# Fitting a minibinder to an Rrf2 family regulator

The target, an Rrf2 family transcriptional regulator from Pseudomonadota: MKLQKNTHLALCSVLEFAARPGTQLSAAEIAEKYRMSPHHLAKVLRTLGRAGLVRAARGAGGGYRFAGNTRRVTLMDVIELFEDISAPKSGVRRSGRRTKSEAGATAWEVEDAIGVVLLEIDEIAKATFRSITLETLLKLVARRRG

The starting binder, a minibinder of 77 residues: GPEDIIELAFEFFNFMKYIYRLAKKILRMLKLNEEGEEDGEDEEEEDEEIEKALSRLIRARKRAHRLNRRILDEASR

Backbone model:
């Protein structure tokens, strides 16, 4: 997987918490289920806590509870915590300085086309990931089990 | 299910990163072509490399669209 394991673990963890919003779940429980390092998961949970998606429970057992709103938290909200989804900046030319050589016009046209592709992919990804809420994901889990 | 959406999102995001890396590579090659105008024979090889990278970018774009459709389809089930 080229996506960071932190992102995958964060998504799975958030769904575990959101499925049981009143329940304290330990990092060890989640790490065992997904066969992940407890140390690694603790880092993930800290990031989720800073974002307000989970809250550390006070008391002897340690653990976390869901603190988000399943109708408002999206797939994008979780991914953005761990991934840089910014498209690279393309060289945008505003001046016609490249009219000196017609061969150079081909390179400029390729650069512009790359910029269009980058914007298109960025827009598609953001729109799609922002449209999928934790509530949507939870309903799919329930439907599969029924 | 949600596992399918998560898996598809991972695949799509990895493909986004691949597209971004490929785009950066092409832009770098275009800049080097402008600087190395006096290197005629290397220029032909670089142009072929640029064409290959552009072909990969176009194919990657098509696959990204297919993955996006699959994510939306899965989410609506």
């Amino acid at each position: 997987m080229k996506l960071q394991k932190n992102t995958h673990l964060a998504l799975c963890s958030v769904l575990e918490f959101a499925a049981r919003p009143g329940t304290q779940l330990s990092a060890a429980e989640i790490a065992e289920k997904y066969r992940m390092s407890p140390h690694h998961l603790a880092k993930v949970l800290r990031t989720l806590g800073r974002a307000g998606l989970v809250r550390a429970a006070r008391g002897a057992g340690g653990g976390y509870r869901f603190a988000g709103n399943t109708r408002r938290v999206t797939l994008m909200d979780v991914i953005e915590l761990f991934e840089d989804i910014s498209a690279p900046k393309s060289g945008v030319r505003r001046s016609g300085r490249r009219t000196k050589s017609e061969a150079g016009a081909t390179a400029w046209e390729v650069e512009d086309a790359i910029g269009v592709v980058l914007l298109e992919i960025d827009e598609i990804a953001k729109a799609t990931f922002r449209s999928i809420t934790l509530e949507t994901l939870l309903k799919l889990v329930a439907r599969r089990r029924g | 299910g949600p596992e399918d959406i998560i898996e598809l999102a991972f695949e799509f995001f990895n493909f986004m990163k691949y597209i971004y890396r490929l785009a950066k590579k092409i832009l770098r090659m275009l800049k080097l072509n402008e600087e190395g105008e006096e290197d005629g024979e290397d220029e032909e090889e670089e142009d072929e490399e640029i064409e290959k990278a552009l072909s990969r970018l176009i194919r990657a774009r098509k696959r990204a669209h297919r993955l996006n459709r699959r994510i939306l389809d899965e989410a609506s089930r």

The site is largely helical and hydrophobic. The binder's first helix runs from the target's L137 and L11, past F129 and the loop holding E83 and I85, to I114 and V110. Its second helix returns along the target's V117, E120, I124 and T128.

All structures here are predictions, and every outcome is computed from them rather than measured. Each step changes the best design so far and is compared with it. Substituted positions always belong to the binder.

## Step 1: Position 57

Problem: What happens with L to F at position 57, in the second helix?

Solution: The modelled interface deteriorates sharply. L57 rests against the target's V117, but with F57 the complex cannot be predicted reliably, so there are no new contacts to read. Both side chains are hydrophobic, which suggests that the rigid ring is the wrong size or shape here. The leucine stays.

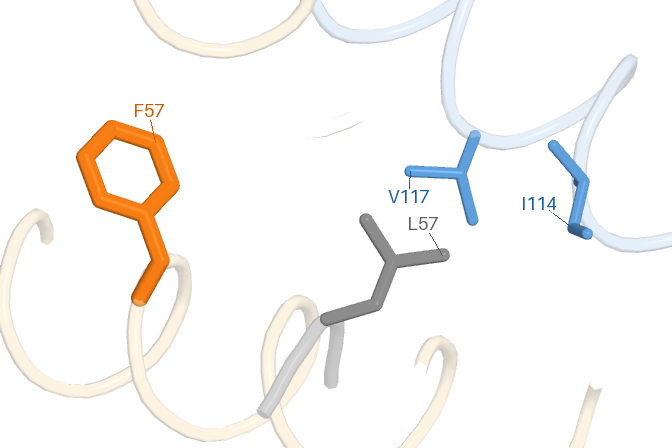
L to F at position 57, overlaid on the earlier pose near target I114 and V117, with the old side chain gray, the new one orange and target residues blue. In every panel, a dashed line is a polar contact in that particular model; only those that persist from model to model count as bonds in the text.

## Step 2: Position 13

Problem: How does the design respond to F to N at position 13, in the first helix?

Solution: Computed binding goes down steeply. F13 lies against the target's E83 and I85, while the asparagine variant has no dependable placement. A small polar amide is probably a poor replacement for the nonpolar surface covering I85. The substitution is dropped.

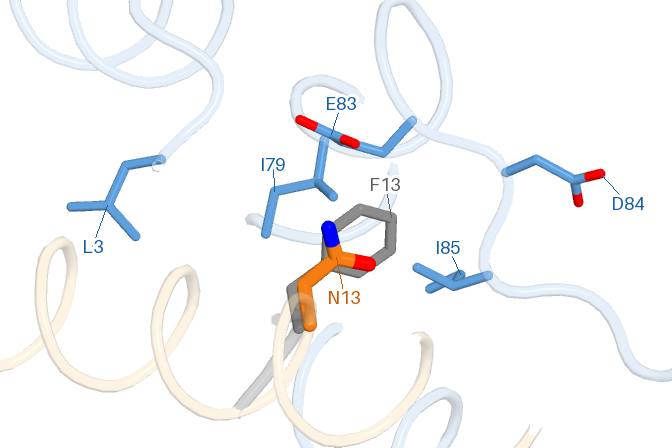
F to N at position 13, with target I79, E83 and I85.

## Step 3: Position 13

Problem: What about F to L at position 13?

Solution: The modelled interface improves. Where phenylalanine meets the target's E83 and I85, leucine reaches I79, I85 and F129, and the binder's M16 gains contact with target I121. Leucine keeps the hydrophobic character that asparagine lacks, and seems to fit this nonpolar cluster better than a ring does. This becomes the best design so far.

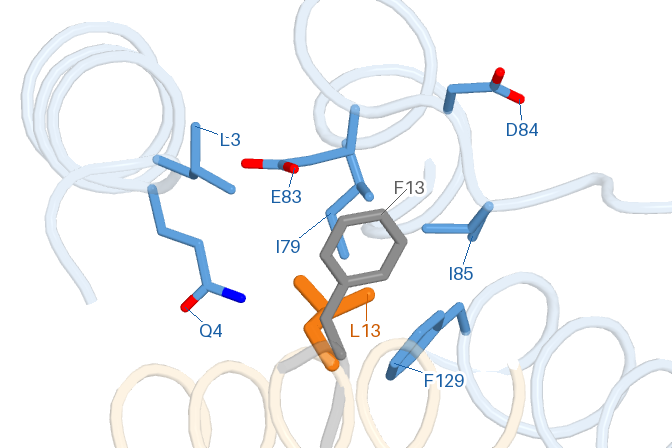
F to L at position 13, with target I79, E83, I85 and F129.

## Step 4: Position 6

Problem: What follows from I to R at position 6, early in the first helix?

Solution: Computed binding goes down by a wide margin. I6 sits against the target's L11, whereas arginine touches C12 instead. The binder's M16 also loses target I121, and its H65 loses target E120. The likely cost is putting a charge on a nonpolar patch without a salt bridge to compensate. I6 is kept.

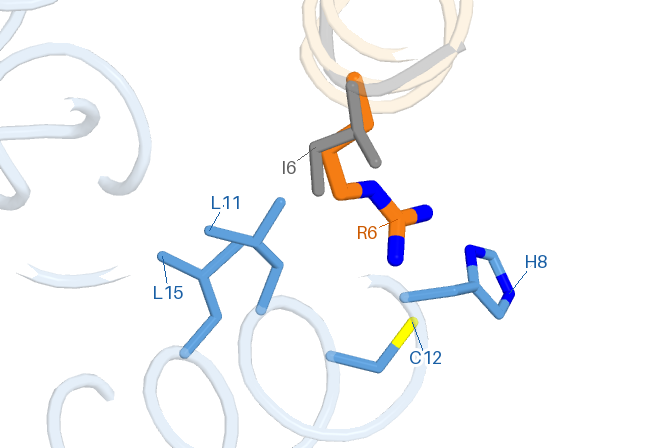
I to R at position 6, with target H8, L11, C12 and L15.

## Step 5: Position 3

Problem: Does E to I at position 3, near the binder's N-terminus, make a difference?

Solution: The modelled interface is about as good as before. E3 only grazes the target's R144, and isoleucine finds no lasting partner. Contacts elsewhere shift both ways: the binder's A64 gains target I121, for example, while M16 loses it. A hydrophobic side chain presumably offers little with nothing to cover. The substitution is not retained.

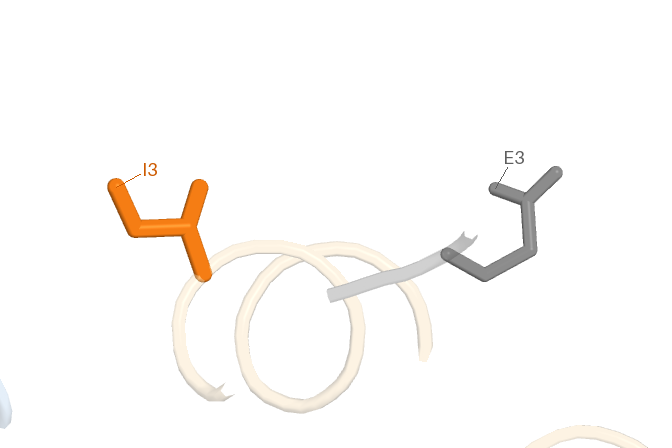
E to I at position 3, with the old binder overlaid on the new pose and no target residue near enough to draw.

## Step 6: Positions 54 and 74

Problem: What is the effect of L to Y at position 54 together with E to D at position 74, both in the second helix?

Solution: The modelled interface deteriorates severely. Beforehand, L54 contacts the target's V110 and E74 just brushes L140; afterwards, the prediction settles on no trustworthy arrangement. Tyrosine may crowd V110, and aspartate is less favorable in a helix than glutamate, but the two effects cannot be separated. Neither substitution is kept.

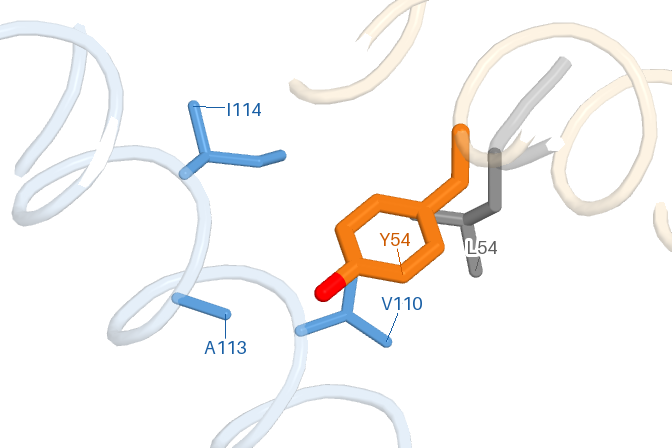
L to Y at position 54, with target V110, A113 and I114.

## Step 7: Positions 12 and 16

Problem: How do F to L at position 12 and M to L at position 16, a turn apart in the first helix, fare together?

Solution: Computed binding goes down. Position 12 keeps the target's A125 and F129 but trades I124 for T128. Position 16 keeps I85 and I121 and adds A125. Despite gains elsewhere, the binder's H65, N68 and L72 lose contacts with target E120 and T128. The pair may unsettle the second helix, though neither substitution can be blamed alone. Both are discarded.

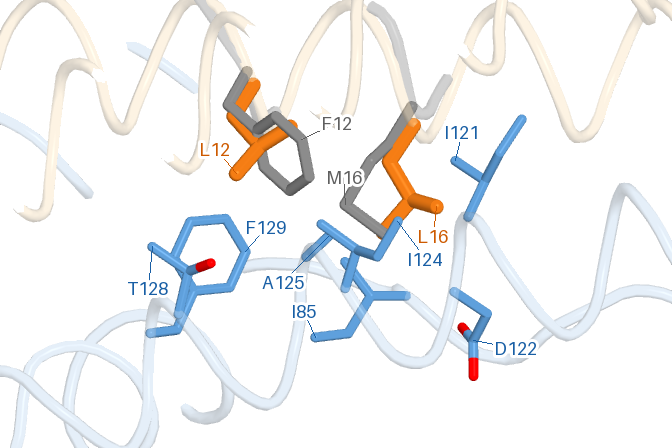
F to L at position 12 and M to L at position 16, with target I85, I121, I124, A125, T128 and F129.

## Step 8: Position 12

Problem: What does F to W at position 12 do by itself?

Solution: Computed binding goes down a long way. Tryptophan retains phenylalanine's contacts with the target's I124, A125 and F129 and extends to I121. Meanwhile the binder's M16 loses I121, and H65 loses target E120. The larger ring may displace its neighbors, although similar losses accompany no real change in step 5, so the contacts do not fully explain the drop. F12 remains.

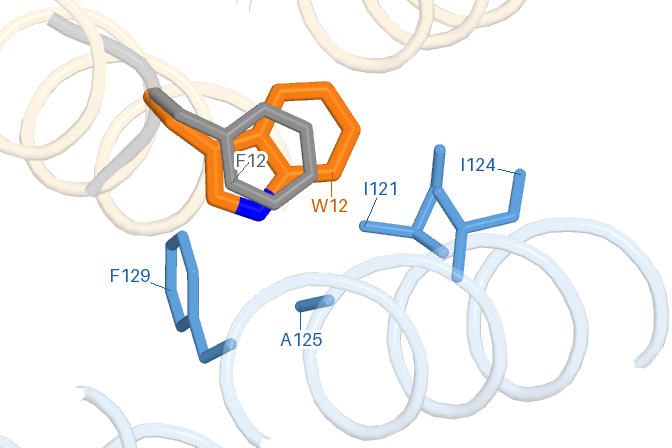
F to W at position 12, with target I121, I124, A125 and F129.

## Step 9: Positions 6 and 23

Problem: What comes of combining I to K at position 6 with A to V at position 23, both in the first helix?

Solution: The modelled interface deteriorates greatly. I6 and A23 originally meet the target's L11 and L118, respectively, but the variant's position on the target is uncertain. Lysine puts a charge where arginine fares poorly, and branched valine could crowd L118 or strain the helix. Either or both may be responsible, and the pair is set aside.

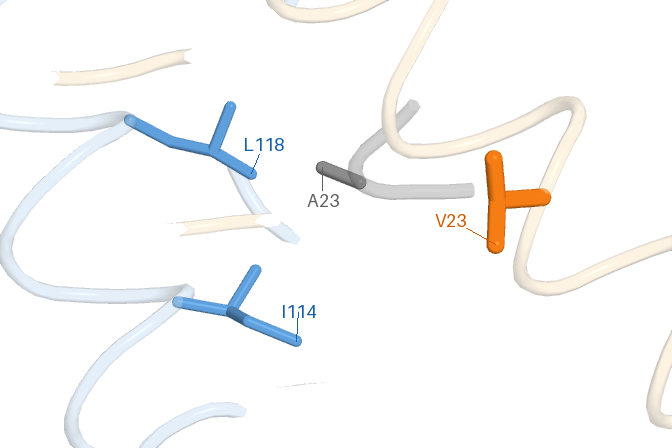
A to V at position 23, overlaid on the earlier pose, with target I114 and L118.

## Step 10: Positions 27 and 38

Problem: What happens when L to K at position 27, in the first helix, accompanies E to G at position 38, in the connecting loop?

Solution: Computed binding goes up. L27 touches the target's E111 and I114, while K27 touches only I114. Position 38 has no persistent target contact either way. Among other gains and losses, the binder's Y20 acquires a hydrogen bond to target D122, and F15 reaches target I121.

Lysine's hydrocarbon stem can cover I114, and its charge may suit the nearby E111, although no salt bridge appears. Glycine could relax the loop. The credit cannot be divided, and both enter the best design so far.

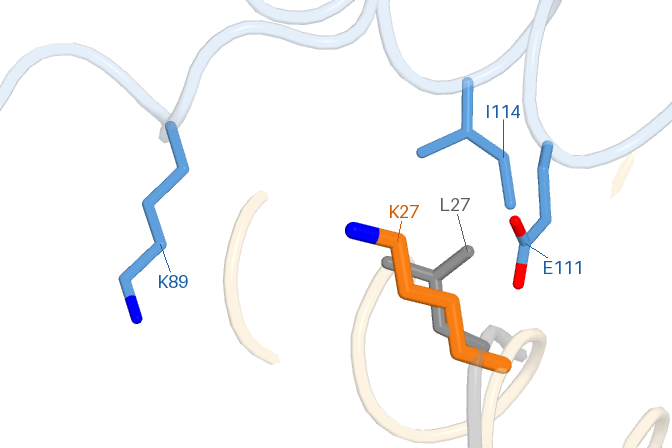
L to K at position 27, with target K89, E111 and I114.

## Step 11: Position 10

Problem: What is the result of F to I at position 10, in the first helix?

Solution: The modelled interface improves. Isoleucine meets the same target residues as phenylalanine: Q4, T7 and H8. The gains lie nearby, where the binder's P2 reaches target L15 and I6 reaches target C12. A more compact hydrophobic side chain plausibly lets this end of the helix settle closer. I10 is carried forward.

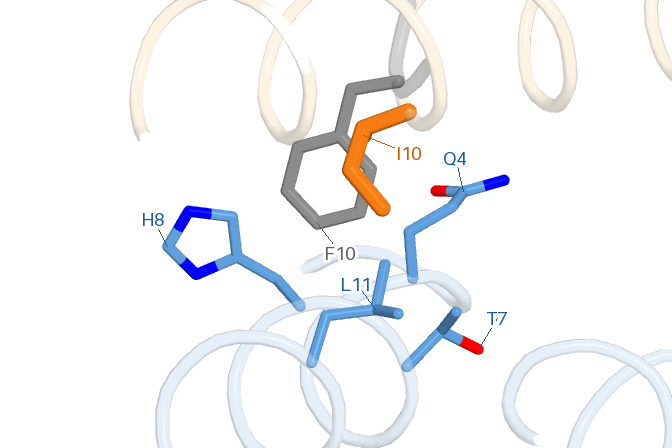
F to I at position 10, with target Q4, T7, H8 and L11.

## Step 12: Position 20

Problem: How does Y to R at position 20, midway along the first helix, affect the design?

Solution: Computed binding holds about level. Y20 leans on the target's L118 and hydrogen-bonds to D122. Arginine forms a salt bridge with D122, but gives up L118 and comes close to the target's positively charged K89. These effects may roughly cancel, and the tyrosine is kept.

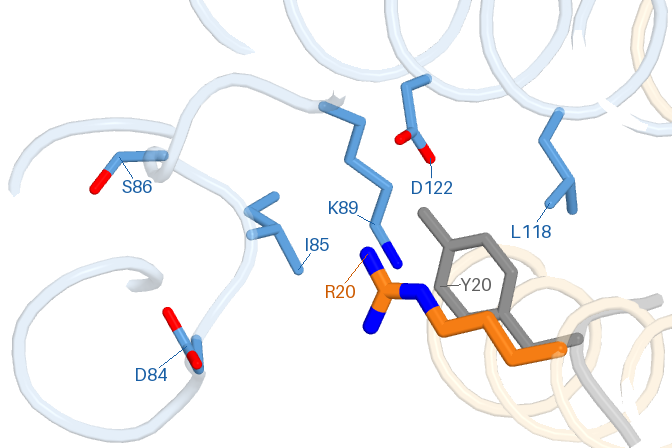
Y to R at position 20, with target K89, L118 and D122.

## Step 13: Positions 17 and 51

Problem: What about K to Y at position 17, in the first helix, plus E to L at position 51, in the second?

Solution: The modelled interface shows little net change. K17 touches the target's Q4 and forms a salt bridge with E83. Tyrosine instead lies against E83 and hydrogen-bonds to it and to the backbone of D84. Position 51 makes no regular target contact in either form. One set of polar interactions appears to replace another, and neither substitution is adopted.

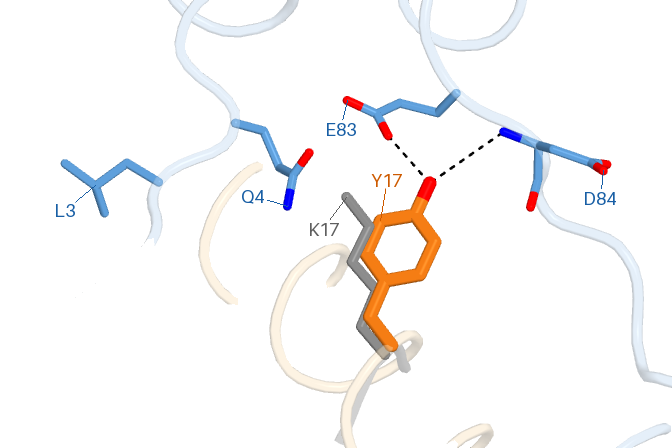
K to Y at position 17, with target Q4, E83 and D84.

## Step 14: Positions 10 and 13

Problem: Where do I to N at position 10 and L to M at position 13 take the design?

Solution: Computed binding goes down. Asparagine loses isoleucine's hold on the target's Q4, T7 and H8, and the neighboring contacts gained in step 11 disappear. Methionine keeps leucine's current partners, target I79, E83 and F129, and adds I85. That pattern casts suspicion on the polar N10, but it is not tested alone. I10 and L13 stay.

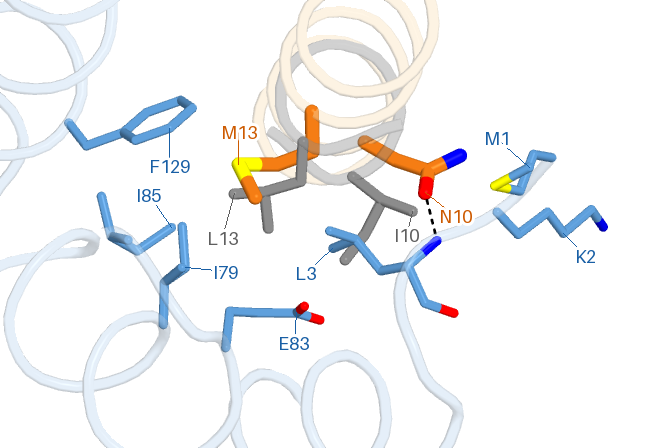
L to M at position 13 and I to N at position 10, with target L3, I79, E83, I85 and F129.

## Step 15: Positions 57 and 61

Problem: How does the second helix take L to Y at position 57 along with R to Y at position 61?

Solution: The modelled interface deteriorates markedly. Y57 keeps the target's I114 and V117, adds L118 and hydrogen-bonds to the I114 backbone. Y61 adds target I121 but replaces arginine's salt bridge to E120 with a hydrogen bond. On the first helix, F12, L13 and F15 lose target I124, E83 and I121, respectively.

The rings may push that helix out of place, which would fit step 1, but the lost charge pair could matter too. Both substitutions are rejected.

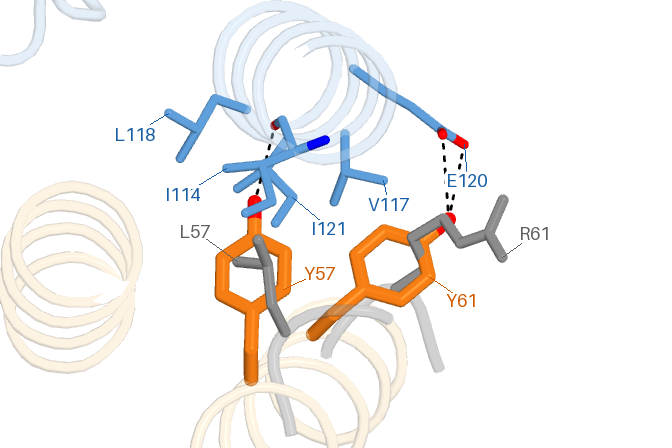
R to Y at position 61 and L to Y at position 57, with the old binder overlaid on the new pose beside target I114, V117, L118, E120 and I121.

## Step 16: Position 2

Problem: What does P to A at position 2, at the start of the first helix, change?

Solution: Computed binding stays much the same. Proline contacts the target's L15, L137, L140 and V141, while alanine retains only L137. The binder's E3 also loses a salt bridge it has by now formed with target R144. That these losses cost so little suggests that the tip of the helix is peripheral. P2 remains in place.

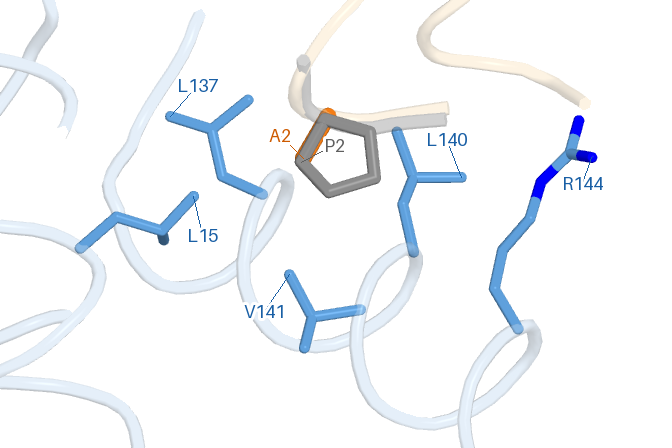
P to A at position 2, with target L15, L137, L140, V141 and R144.

## Step 17: Position 72

Problem: What follows from L to N at position 72, late in the second helix?

Solution: The modelled interface neither improves nor deteriorates appreciably. Both side chains only skim the target's S131 and I132. With so little surface apparently buried, a polar residue seems as acceptable as a hydrophobic one. The design keeps L72.

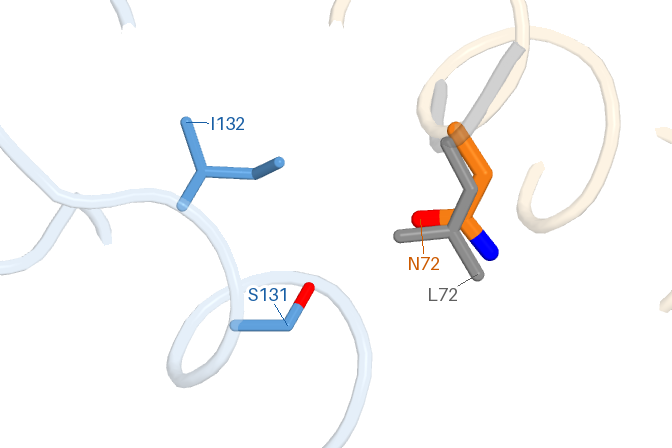
L to N at position 72, with target S131 and I132.

## Step 18: Position 68

Problem: What is the effect of N to Q at position 68, in the second helix?

Solution: Computed binding is essentially unchanged. Both amides hydrogen-bond to the target's T128, and the longer glutamine also rests against I124 and T128. The shared hydrogen bond may explain why they are interchangeable. N68 is retained.

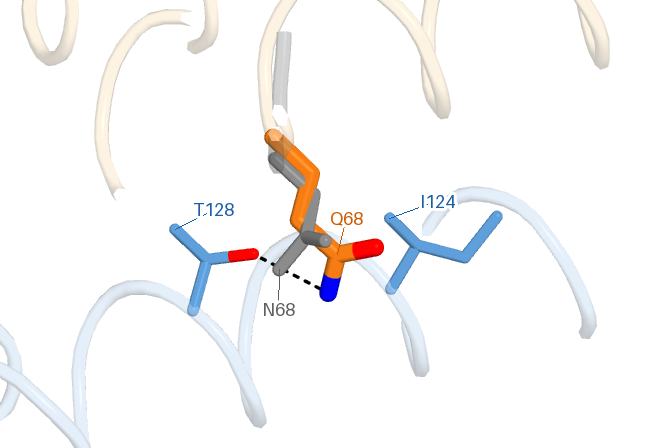
N to Q at position 68, with target I124 and T128.

## What this target wants from a binder

The best design overall: GPEDIIELAIEFLNFMKYIYRLAKKIKRMLKLNEEGEGDGEDEEEEDEEIEKALSRLIRARKRAHRLNRRILDEASR

It carries F to I at position 10, F to L at position 13, L to K at position 27 and E to G at position 38. Its interface is confidently modelled, and its predicted binding is far better than the starting design's.

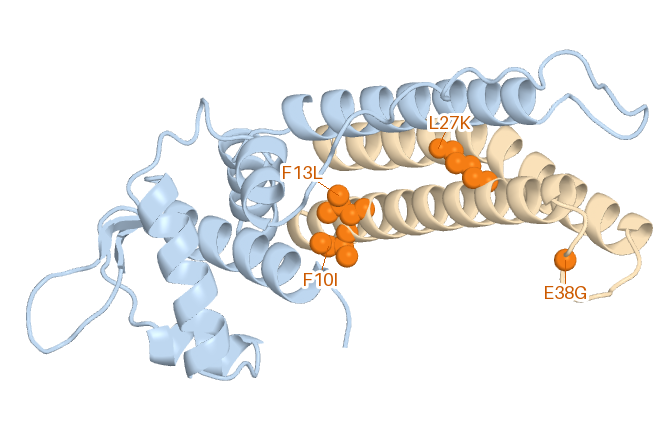
The final complex, with the target pale blue, the binder pale orange and side chains that differ from the start as orange spheres.

The predictions favor medium-sized hydrophobic side chains along the first helix: I6 against target L11 and C12, I10 against Q4, T7 and H8, and L13 against I79 and F129. Phenylalanine is the best residue tried at position 12, over target I124, A125 and F129. On the second helix, they favor keeping L57 against target I114 and V117 and, less certainly, L54 against V110. K27 and G38 are supported only as a pair.

Polar links flank this core, joining binder K17 to target E83, Y20 to D122, R61 to E120 and N68 to T128. Alternatives that preserve a polar link fare about equally at positions 17, 20 and 68, and peripheral positions 2, 3 and 72 tolerate the substitutions tried.

The predictions argue against a positive charge at position 6, a small polar side chain at 13 and probably at 10, tryptophan at 12 and an aromatic ring at 57. On this surface, they favor a close hydrophobic fit over added bulk, even when the bulkier side chain touches more of the target.